# Interface edits in a minibinder against Helicobacter mustelae MarR

The target was the putative transcriptional regulator MarR from Helicobacter mustelae.

Target sequence: MEQSHTQESIAVLENNDIIKKIFAIEKKVRAIIVESLRQFDIGFEQAKLLMILEAHEQKSKEAIHAKRIAEILCKDKTTISRAIQVLEGKGLILCQKGSGDKRAIEISLTKEGKRLVGIVYNVKIHHIQKFHQHFTQEEKENLTRLLSHLLEILE

Starting binder sequence: DENKELFEQFEELIKEAAAKSPKRRKLAEKYAKLFRKNLEAGNENGAIFVVYAAMYDLKILAEEE

The predicted pose of the binder on its target:
Amino acid sequence: MEQSHTQESIAVLENNDIIKKIFAIEKKVRAIIVESLRQFDIGFEQAKLLMILEAHEQKSKEAIHAKRIAEILCKDKTTISRAIQVLEGKGLILCQKGSGDKRAIEISLTKEGKRLVGIVYNVKIHHIQKFHQHFTQEEKENLTRLLSHLLEILE
Amino acid sequence: DENKELFEQFEELIKEAAAKSPKRRKLAEKYAKLFRKNLEAGNENGAIFVVYAAMYDLKILAEEE
């Protein structure tokens, strides 16, 4: 019974260590982004919105709508509308009525928004240079696969 | 310090830009001030941001010549 409890305790500690490391990594990535943008009064949610826009524009020439951004971020429309208003007021995004459905608000990065996101991207690359130097491409692909699987389980 | 090499590169970038032209000197002085402000506030990631912002903007200014 003593060895059975010890093995169960080790397995629990190993699972807790994985979850603990995920939280620690998230906190470090969040801090990099927030601290980089602190001087502009841009919060984490606003930064995530900018990064979603950049990622979308890399993949597609189609405009993205505010409701799609709300879905991606798992936030209500009021929260996203506030973030959009702040970012538009800072000149980082452009809001336009869609050519097809005029009730749909299309959102894109301005030239200054693209510049800001590009600079933040370089800050992130600076921090993950160690990641690239210490891991093979296979290891990075496997880590991504395992994390994606974990996300599916938690749905 | 993990960022020592980057910050040394920034100091050289600012020094070189300040010697090149009045426009580059003005921009270099702006970024040197922002860099110190971030470090004095303990915001190392903000300072790193300033380094990459300076690299971006000085590159654009040099290309406009």
């Amino acid at each position: 019974m003593e060895q059975s409890h010890t093995q169960e305790s080790i397995a629990v500690l190993e699972n807790n260590d994985i979850i603990k490391k995920i939280f620690a990594i998230e906190k470090k990535v969040r801090a990099i982004i927030v601290e980089s943008l602190r001087q502009f009064d841009i919060g984490f949610e606003q930064a995530k919105l900018l990064m979603i826009l950049e990622a979308h524009e890399q993949k597609s020439k189609e405009a993205i709508h505010a409701k799609r951004i709300a879905e991606i971020l798992c936030k209500d429309k009021t929260t996203i509308s506030r973030a959009i208003q702040v970012l538009e007021g800072k000149g980082l995004i452009l809001c336009q009525k869609g050519s097809g459905d005029k009730r749909a608000i299309e959102i894109s990065l301005t030239k200054e928004g693209k510049r800001l996101v590009g600079i933040v991207y370089n800050v992130k690359i600076h921090h993950i240079q160690k990641f690239h130097q210490h891991f093979t491409q296979e290891e990075k692909e496997n880590l991504t696969r395992l994390l994606s699987h974990l996300l599916e389980i938690l749905e | 310090d993990e960022n020592k090499e980057l910050f040394e590169q920034f100091e050289e970038l600012i020094k070189e830009a300040a010697a090149k032209s009045p426009k580059r000197r003005k921009l270099a002085e702006k970024y040197a001030k922002l860099f110190r402000k971030n470090l004095e506030a303990g915001n190392e990631n903000g300072a790193i941001f300033v380094v990459y912002a300076a690299m971006y903007d000085l590159k654009i200014l040099a290309e406009e010549e």

All structures and effects on binding were computed, and none has been tested experimentally.

## Trial 1: F49A

Binder F49, in helix 3, packed against target S36, F40, L116, I119, V120 and V123. The predicted binding outlook for F49A was negative. Alanine reached only S36, and new backbone hydrogen bonds nearby apparently did not make up for the lost hydrophobic packing in this design.

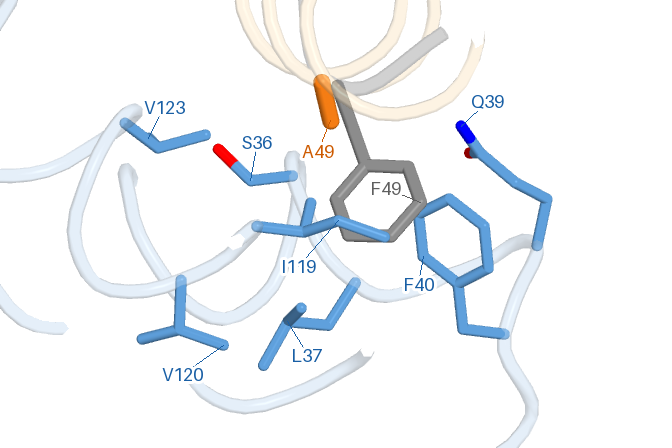
F49A beside target S36, F40, I119 and V123, with the old side chain gray, the new one orange and target residues blue. Dashes in these pictures mark polar contacts in a single prediction; the text counts only contacts that most of the models share.

## Trial 2: E2Q

Binder E2, in helix 1, packed against target K130 and formed a salt bridge with it. With E2Q, predicted affinity stayed about where it was. Glutamine kept the packing without the charge, suggesting that this salt bridge contributed little.

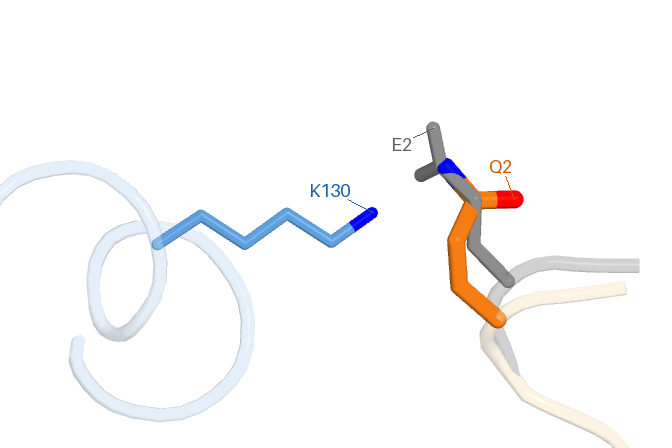
E2Q beside target K130.

## Trial 3: N3D/Y31Q

Binder N3 hydrogen-bonded to target H126, and Y31, in helix 2, to target R115. With N3D/Y31Q, the binder was predicted to bind more avidly, and this became the baseline. D3 kept the H126 bond and took over the K130 salt bridge from E2, while Q31 only grazed R115. The new carboxylate plausibly helped, although neither edit was tested alone.

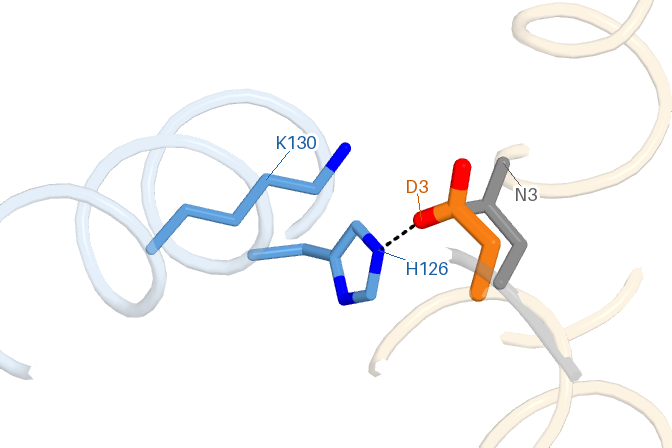
N3D beside target H126 and K130.

## Trial 4: F49Y

Binder F49 still lay against the target's hydrophobic patch around F40 and V123. Introducing F49Y decreased predicted affinity. Tyrosine touched Q39, F40 and I119 but lost S36, L116, V120 and V123, perhaps because its hydroxyl was poorly accommodated among nonpolar side chains.

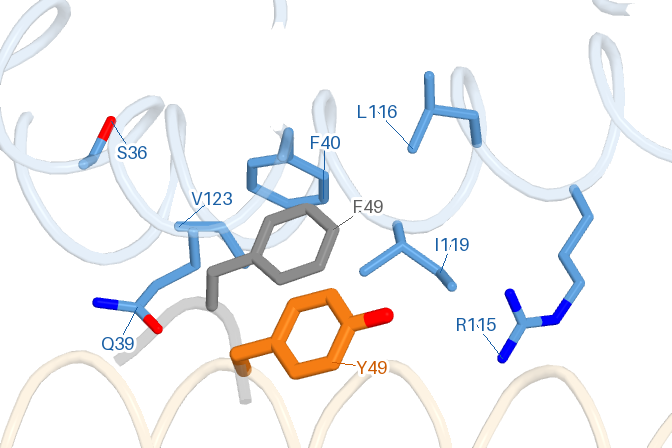
F49Y beside target Q39, F40, L116, I119 and V123.

## Trial 5: N45R/F49N/V50Q

In helix 3, binder N45 packed against target I32 and E35 and hydrogen-bonded to E35 and H127. F49 covered the hydrophobic patch, and V50 grazed target Q39. The predicted outlook for N45R/F49N/V50Q was strongly negative. No reliable binding arrangement emerged, so crowding by arginine and polarity at the patch remained only possible explanations.

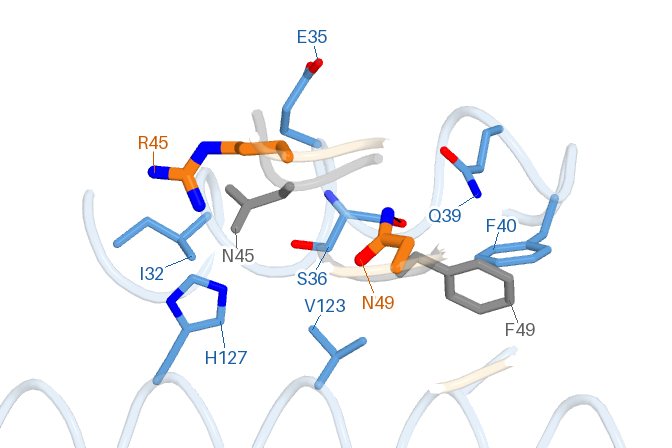
F49N and N45R with target E35, S36, F40, V123 and H127.

## Trial 6: L34F/N43D/F49G

Binder L34, in helix 2, grazed target Q39, loop residue N43 packed against target E35 and hydrogen-bonded to its backbone, and F49 occupied the patch. With L34F/N43D/F49G, predicted affinity fell sharply. D43 gained a salt bridge to target R38, but F34 made no lasting contact and G49 only skimmed the surface. Glycine may also have destabilized helix 3.

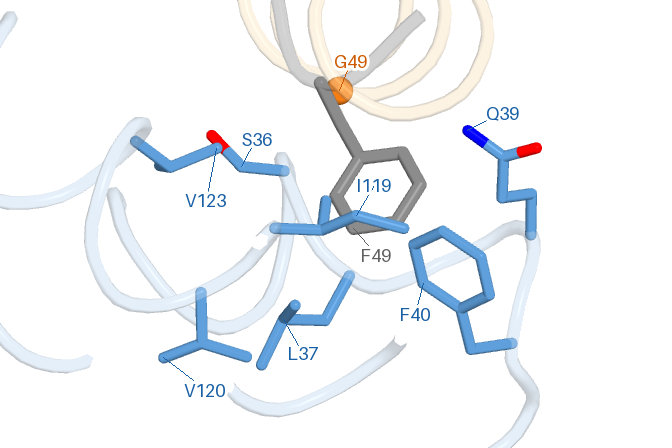
F49G beside target S36, Q39, F40, I119 and V123.

## Trial 7: N45L/A53L

Binder N45 hydrogen-bonded to target E35 and H127, and A53, in helix 3, packed against target I119. With N45L/A53L, the binder was expected to bind far less avidly. The complex could not be modeled with confidence. Leucine lacks asparagine's hydrogen-bonding amide, and either new side chain may have been too bulky.

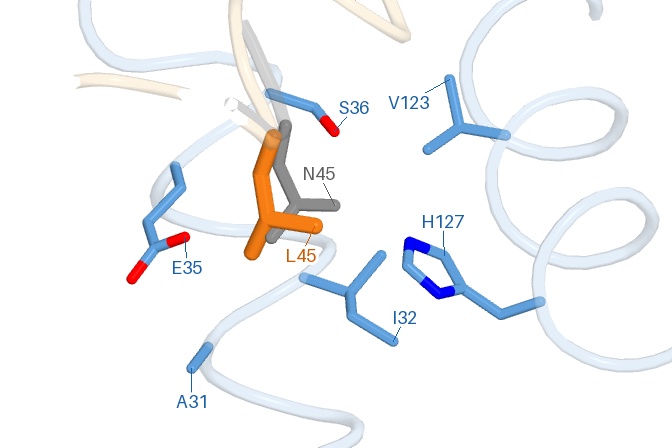
N45L, laid onto the earlier design's pose, beside target I32, E35, S36 and H127.

## Trial 8: E2L

In the baseline, binder E2 packed only against target Q133. Introducing E2L increased predicted affinity, and the edit was carried forward. Leucine packed against Q129, K130 and Q133, and D3 also came to pack against K130. The aliphatic stems of these polar target residues probably offered a surface suited to a nonpolar side chain.

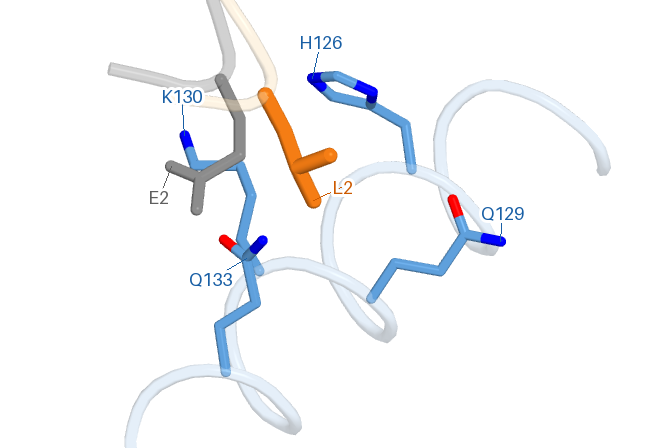
E2L beside target Q129, K130 and Q133.

## Trial 9: N43L

Binder N43 packed against target E35 and hydrogen-bonded to its backbone. The predicted outlook for N43L was strongly negative. Leucine kept the packing but not the bond, and the binder shifted, losing N45's bond to target H127 and I48's contact with target V123. In this design, the asparagine probably helped hold helix 3 in place.

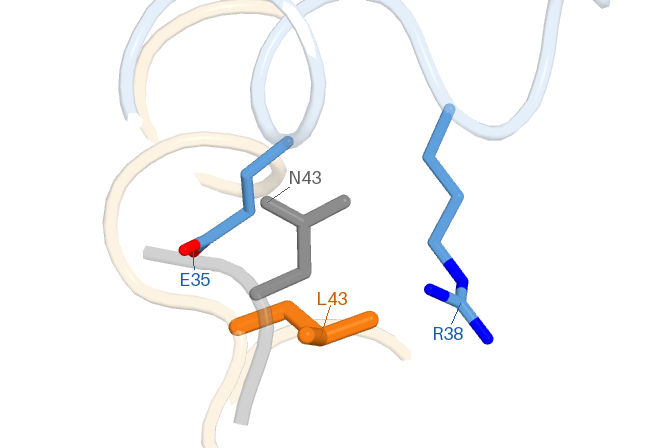
N43L beside target E35 and R38.

## Trial 10: Q31Y/N43L/F49A

Binder Q31 had no lasting target contact, N43 bonded to the backbone of target E35, and F49 covered the hydrophobic patch. With Q31Y/N43L/F49A, predicted affinity rose, giving a new baseline. Y31 grazed target R115, L43 packed against E35, and A49 against S36 and F40.

N45 lost its side-chain hydrogen bonds, but binder E44 and N45 gained backbone bonds to E35, and binder N38 bonded to target Q39. N43L and F49A had each been unfavorable alone in earlier designs, so the combination may have let helix 3 seat differently. No single edit could be credited.

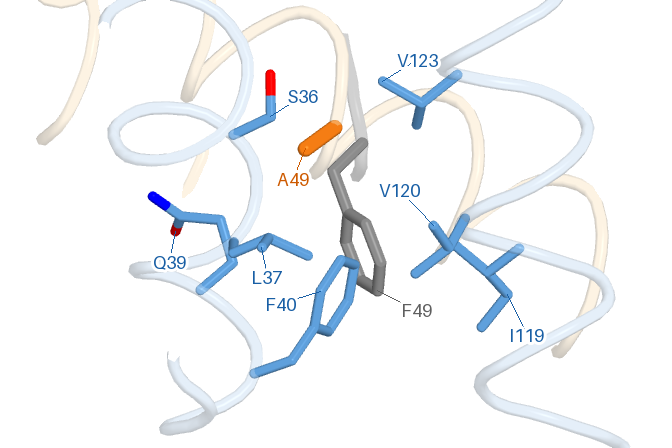
F49A beside target S36, F40, I119 and V123.

## Trial 11: L2I/D3N

Binder L2 packed against target Q129, K130 and Q133, while D3 hydrogen-bonded to H126 and formed a salt bridge with K130. With L2I/D3N, the binder was predicted to bind much less avidly. I2 traded Q133 for H126, and N3 kept only the H126 bond. The lost charge pair, isoleucine's different branching, or both could have been responsible.

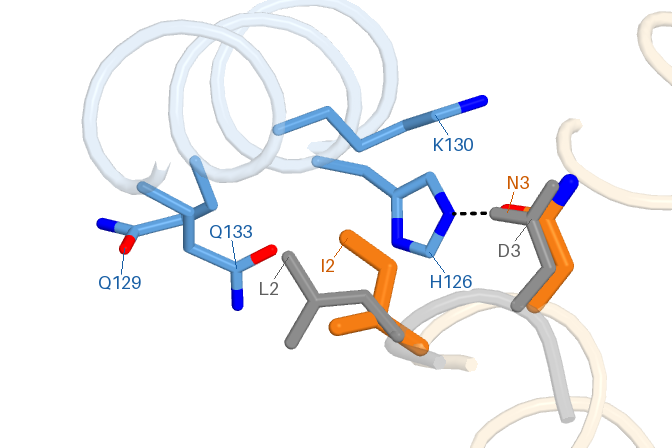
L2I and D3N beside target H126, Q129, K130 and Q133.

## Trial 12: N45S/V50L/Y52N

Binder N45 made backbone bonds to target E35 and S36 and packed against E35 and H127. V50 touched target Q39, and Y52, in helix 3, packed against N122, V123 and H126, hydrogen-bonding to the last. Introducing N45S/V50L/Y52N greatly decreased predicted affinity. L50 kept Q39, but S45 lost S36 and H127, and N52 reached only N122. The smaller side chains probably left too much surface uncovered.

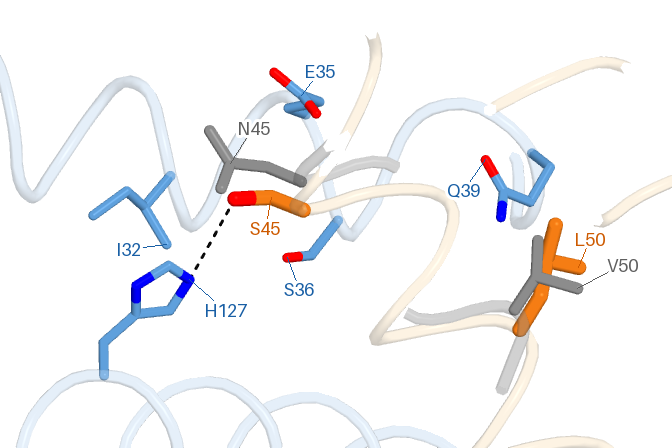
N45S and V50L beside target I32, E35, S36, Q39 and H127.

## Trial 13: L2S/Y52T

Binder L2 and Y52 packed along the target stretch from N122 to Q133. The predicted outlook for L2S/Y52T was strongly negative. No dependable model of the complex was obtained, plausibly because small polar residues could not replace the packing of leucine and an aromatic ring.

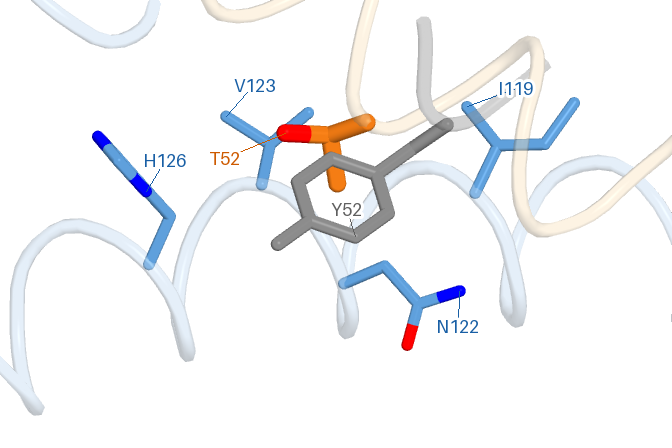
Y52T with target N122, V123 and H126.

## Trial 14: K20S/D57E

Binder K20, in helix 1, had no lasting target contact, whereas D57, in helix 3, formed a salt bridge with target R115. With K20S/D57E, predicted affinity dropped steeply. Neither new residue held a contact. Glutamate kept the charge, but its extra length may have misplaced the carboxylate. An effect of K20S on the fold could not be excluded.

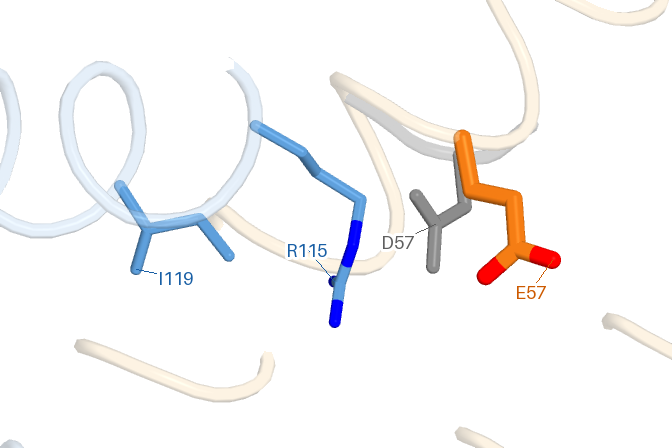
D57E beside target R115 and I119.

## Trial 15: N45V/A53I/Y56W

Binder N45 sat against target E35, S36 and H127, A53 against F40 and I119, and Y56, in helix 3, against R115, G118 and I119. With N45V/A53I/Y56W, the binder was expected to bind far less avidly. The new residues touched all the same partners, but A49 lost target F40 and Y52 its bond to H126. Added bulk may have disturbed the helix's fit, although the contacts did not fully explain so large a drop.

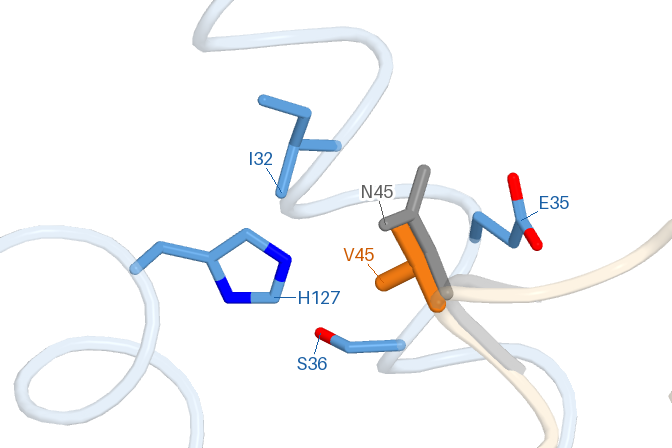
N45V beside target I32, E35, S36 and H127.

## Trial 16: L2V/A53D/D57N

Binder L2 packed against target Q129, K130 and Q133, A53 touched F40 and I119, and D57 paired with R115. Introducing L2V/A53D/D57N greatly decreased predicted affinity. V2 traded Q129 for H126, and D53 took over the R115 salt bridge from position 57 but lost F40. Placing a charge against hydrophobic I119 may have been costly.

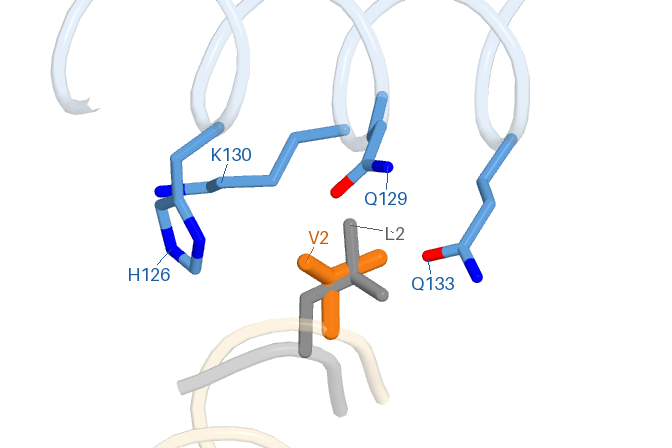
L2V beside target H126, Q129, K130 and Q133.

## Trial 17: N38Q

Binder N38, in helix 2, hydrogen-bonded to target Q39. The predicted outlook for N38Q was negative. Glutamine only brushed Q39, and Y52 lost its bond to target H126. The extra methylene probably carried the amide out of bonding position.

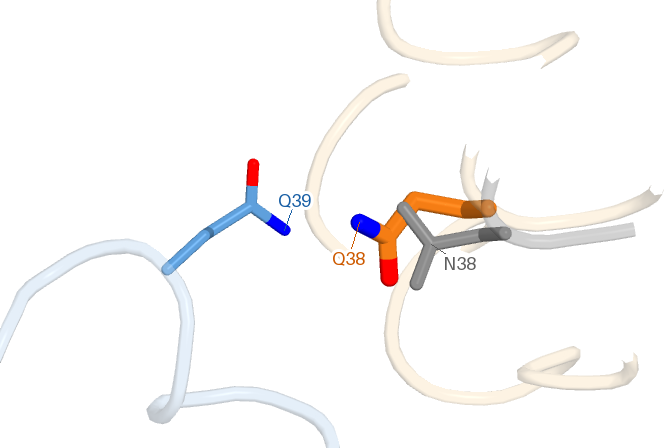
N38Q beside target Q39.

## Trial 18: Y56R

Binder Y56 packed against target R115, G118 and I119. With Y56R, predicted affinity fell sharply. Arginine touched only R115, which suggested a cost from both lost ring packing and neighboring positive charges.

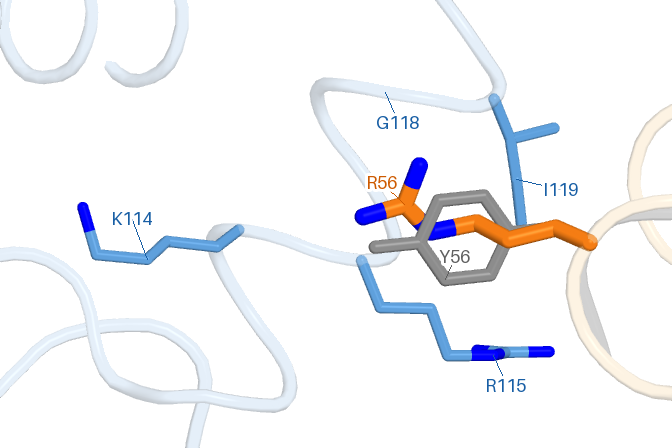
Y56R beside target K114, R115, G118 and I119.

## Final design and target preferences

The best design came from trial 10 and was predicted to bind far better than the start, with a confidently modeled interface. It carried E2L/N3D/N43L/F49A, with Y31 restored.

Final binder sequence: DLDKELFEQFEELIKEAAAKSPKRRKLAEKYAKLFRKNLEAGLENGAIAVVYAAMYDLKILAEEE

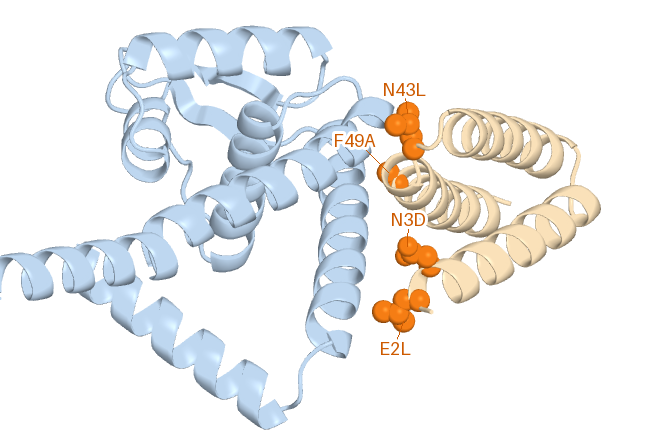
The final complex, with the target pale blue, the binder pale orange and side chains that differ from the start as orange spheres.

The predictions favored binder helix 3 as the main interface, with aromatic Y52 against target N122, V123 and H126, aromatic Y56 against R115, G118 and I119, and small A53 against F40 and I119. Helix 1 was best served by leucine at position 2 against target Q129, K130 and Q133, with L6 against H126.

The favored polar side chains were short: binder D3 for target H126 and K130, D57 for R115, N38 for Q39, and N45 beside E35, S36 and H127. Support for D3, N45, Y52, A53 and D57 came only from combined edits.

Position 49 depended on context. The predictions preferred phenylalanine while N43 was present, and favored alanine only alongside L43 and Y31, with the start of helix 3 making backbone bonds to target E35. They argued against separating those edits, lengthening N38 or D57, replacing N45, shrinking Y52, adding bulk or charge at position 53, and placing a positive charge beside target R115.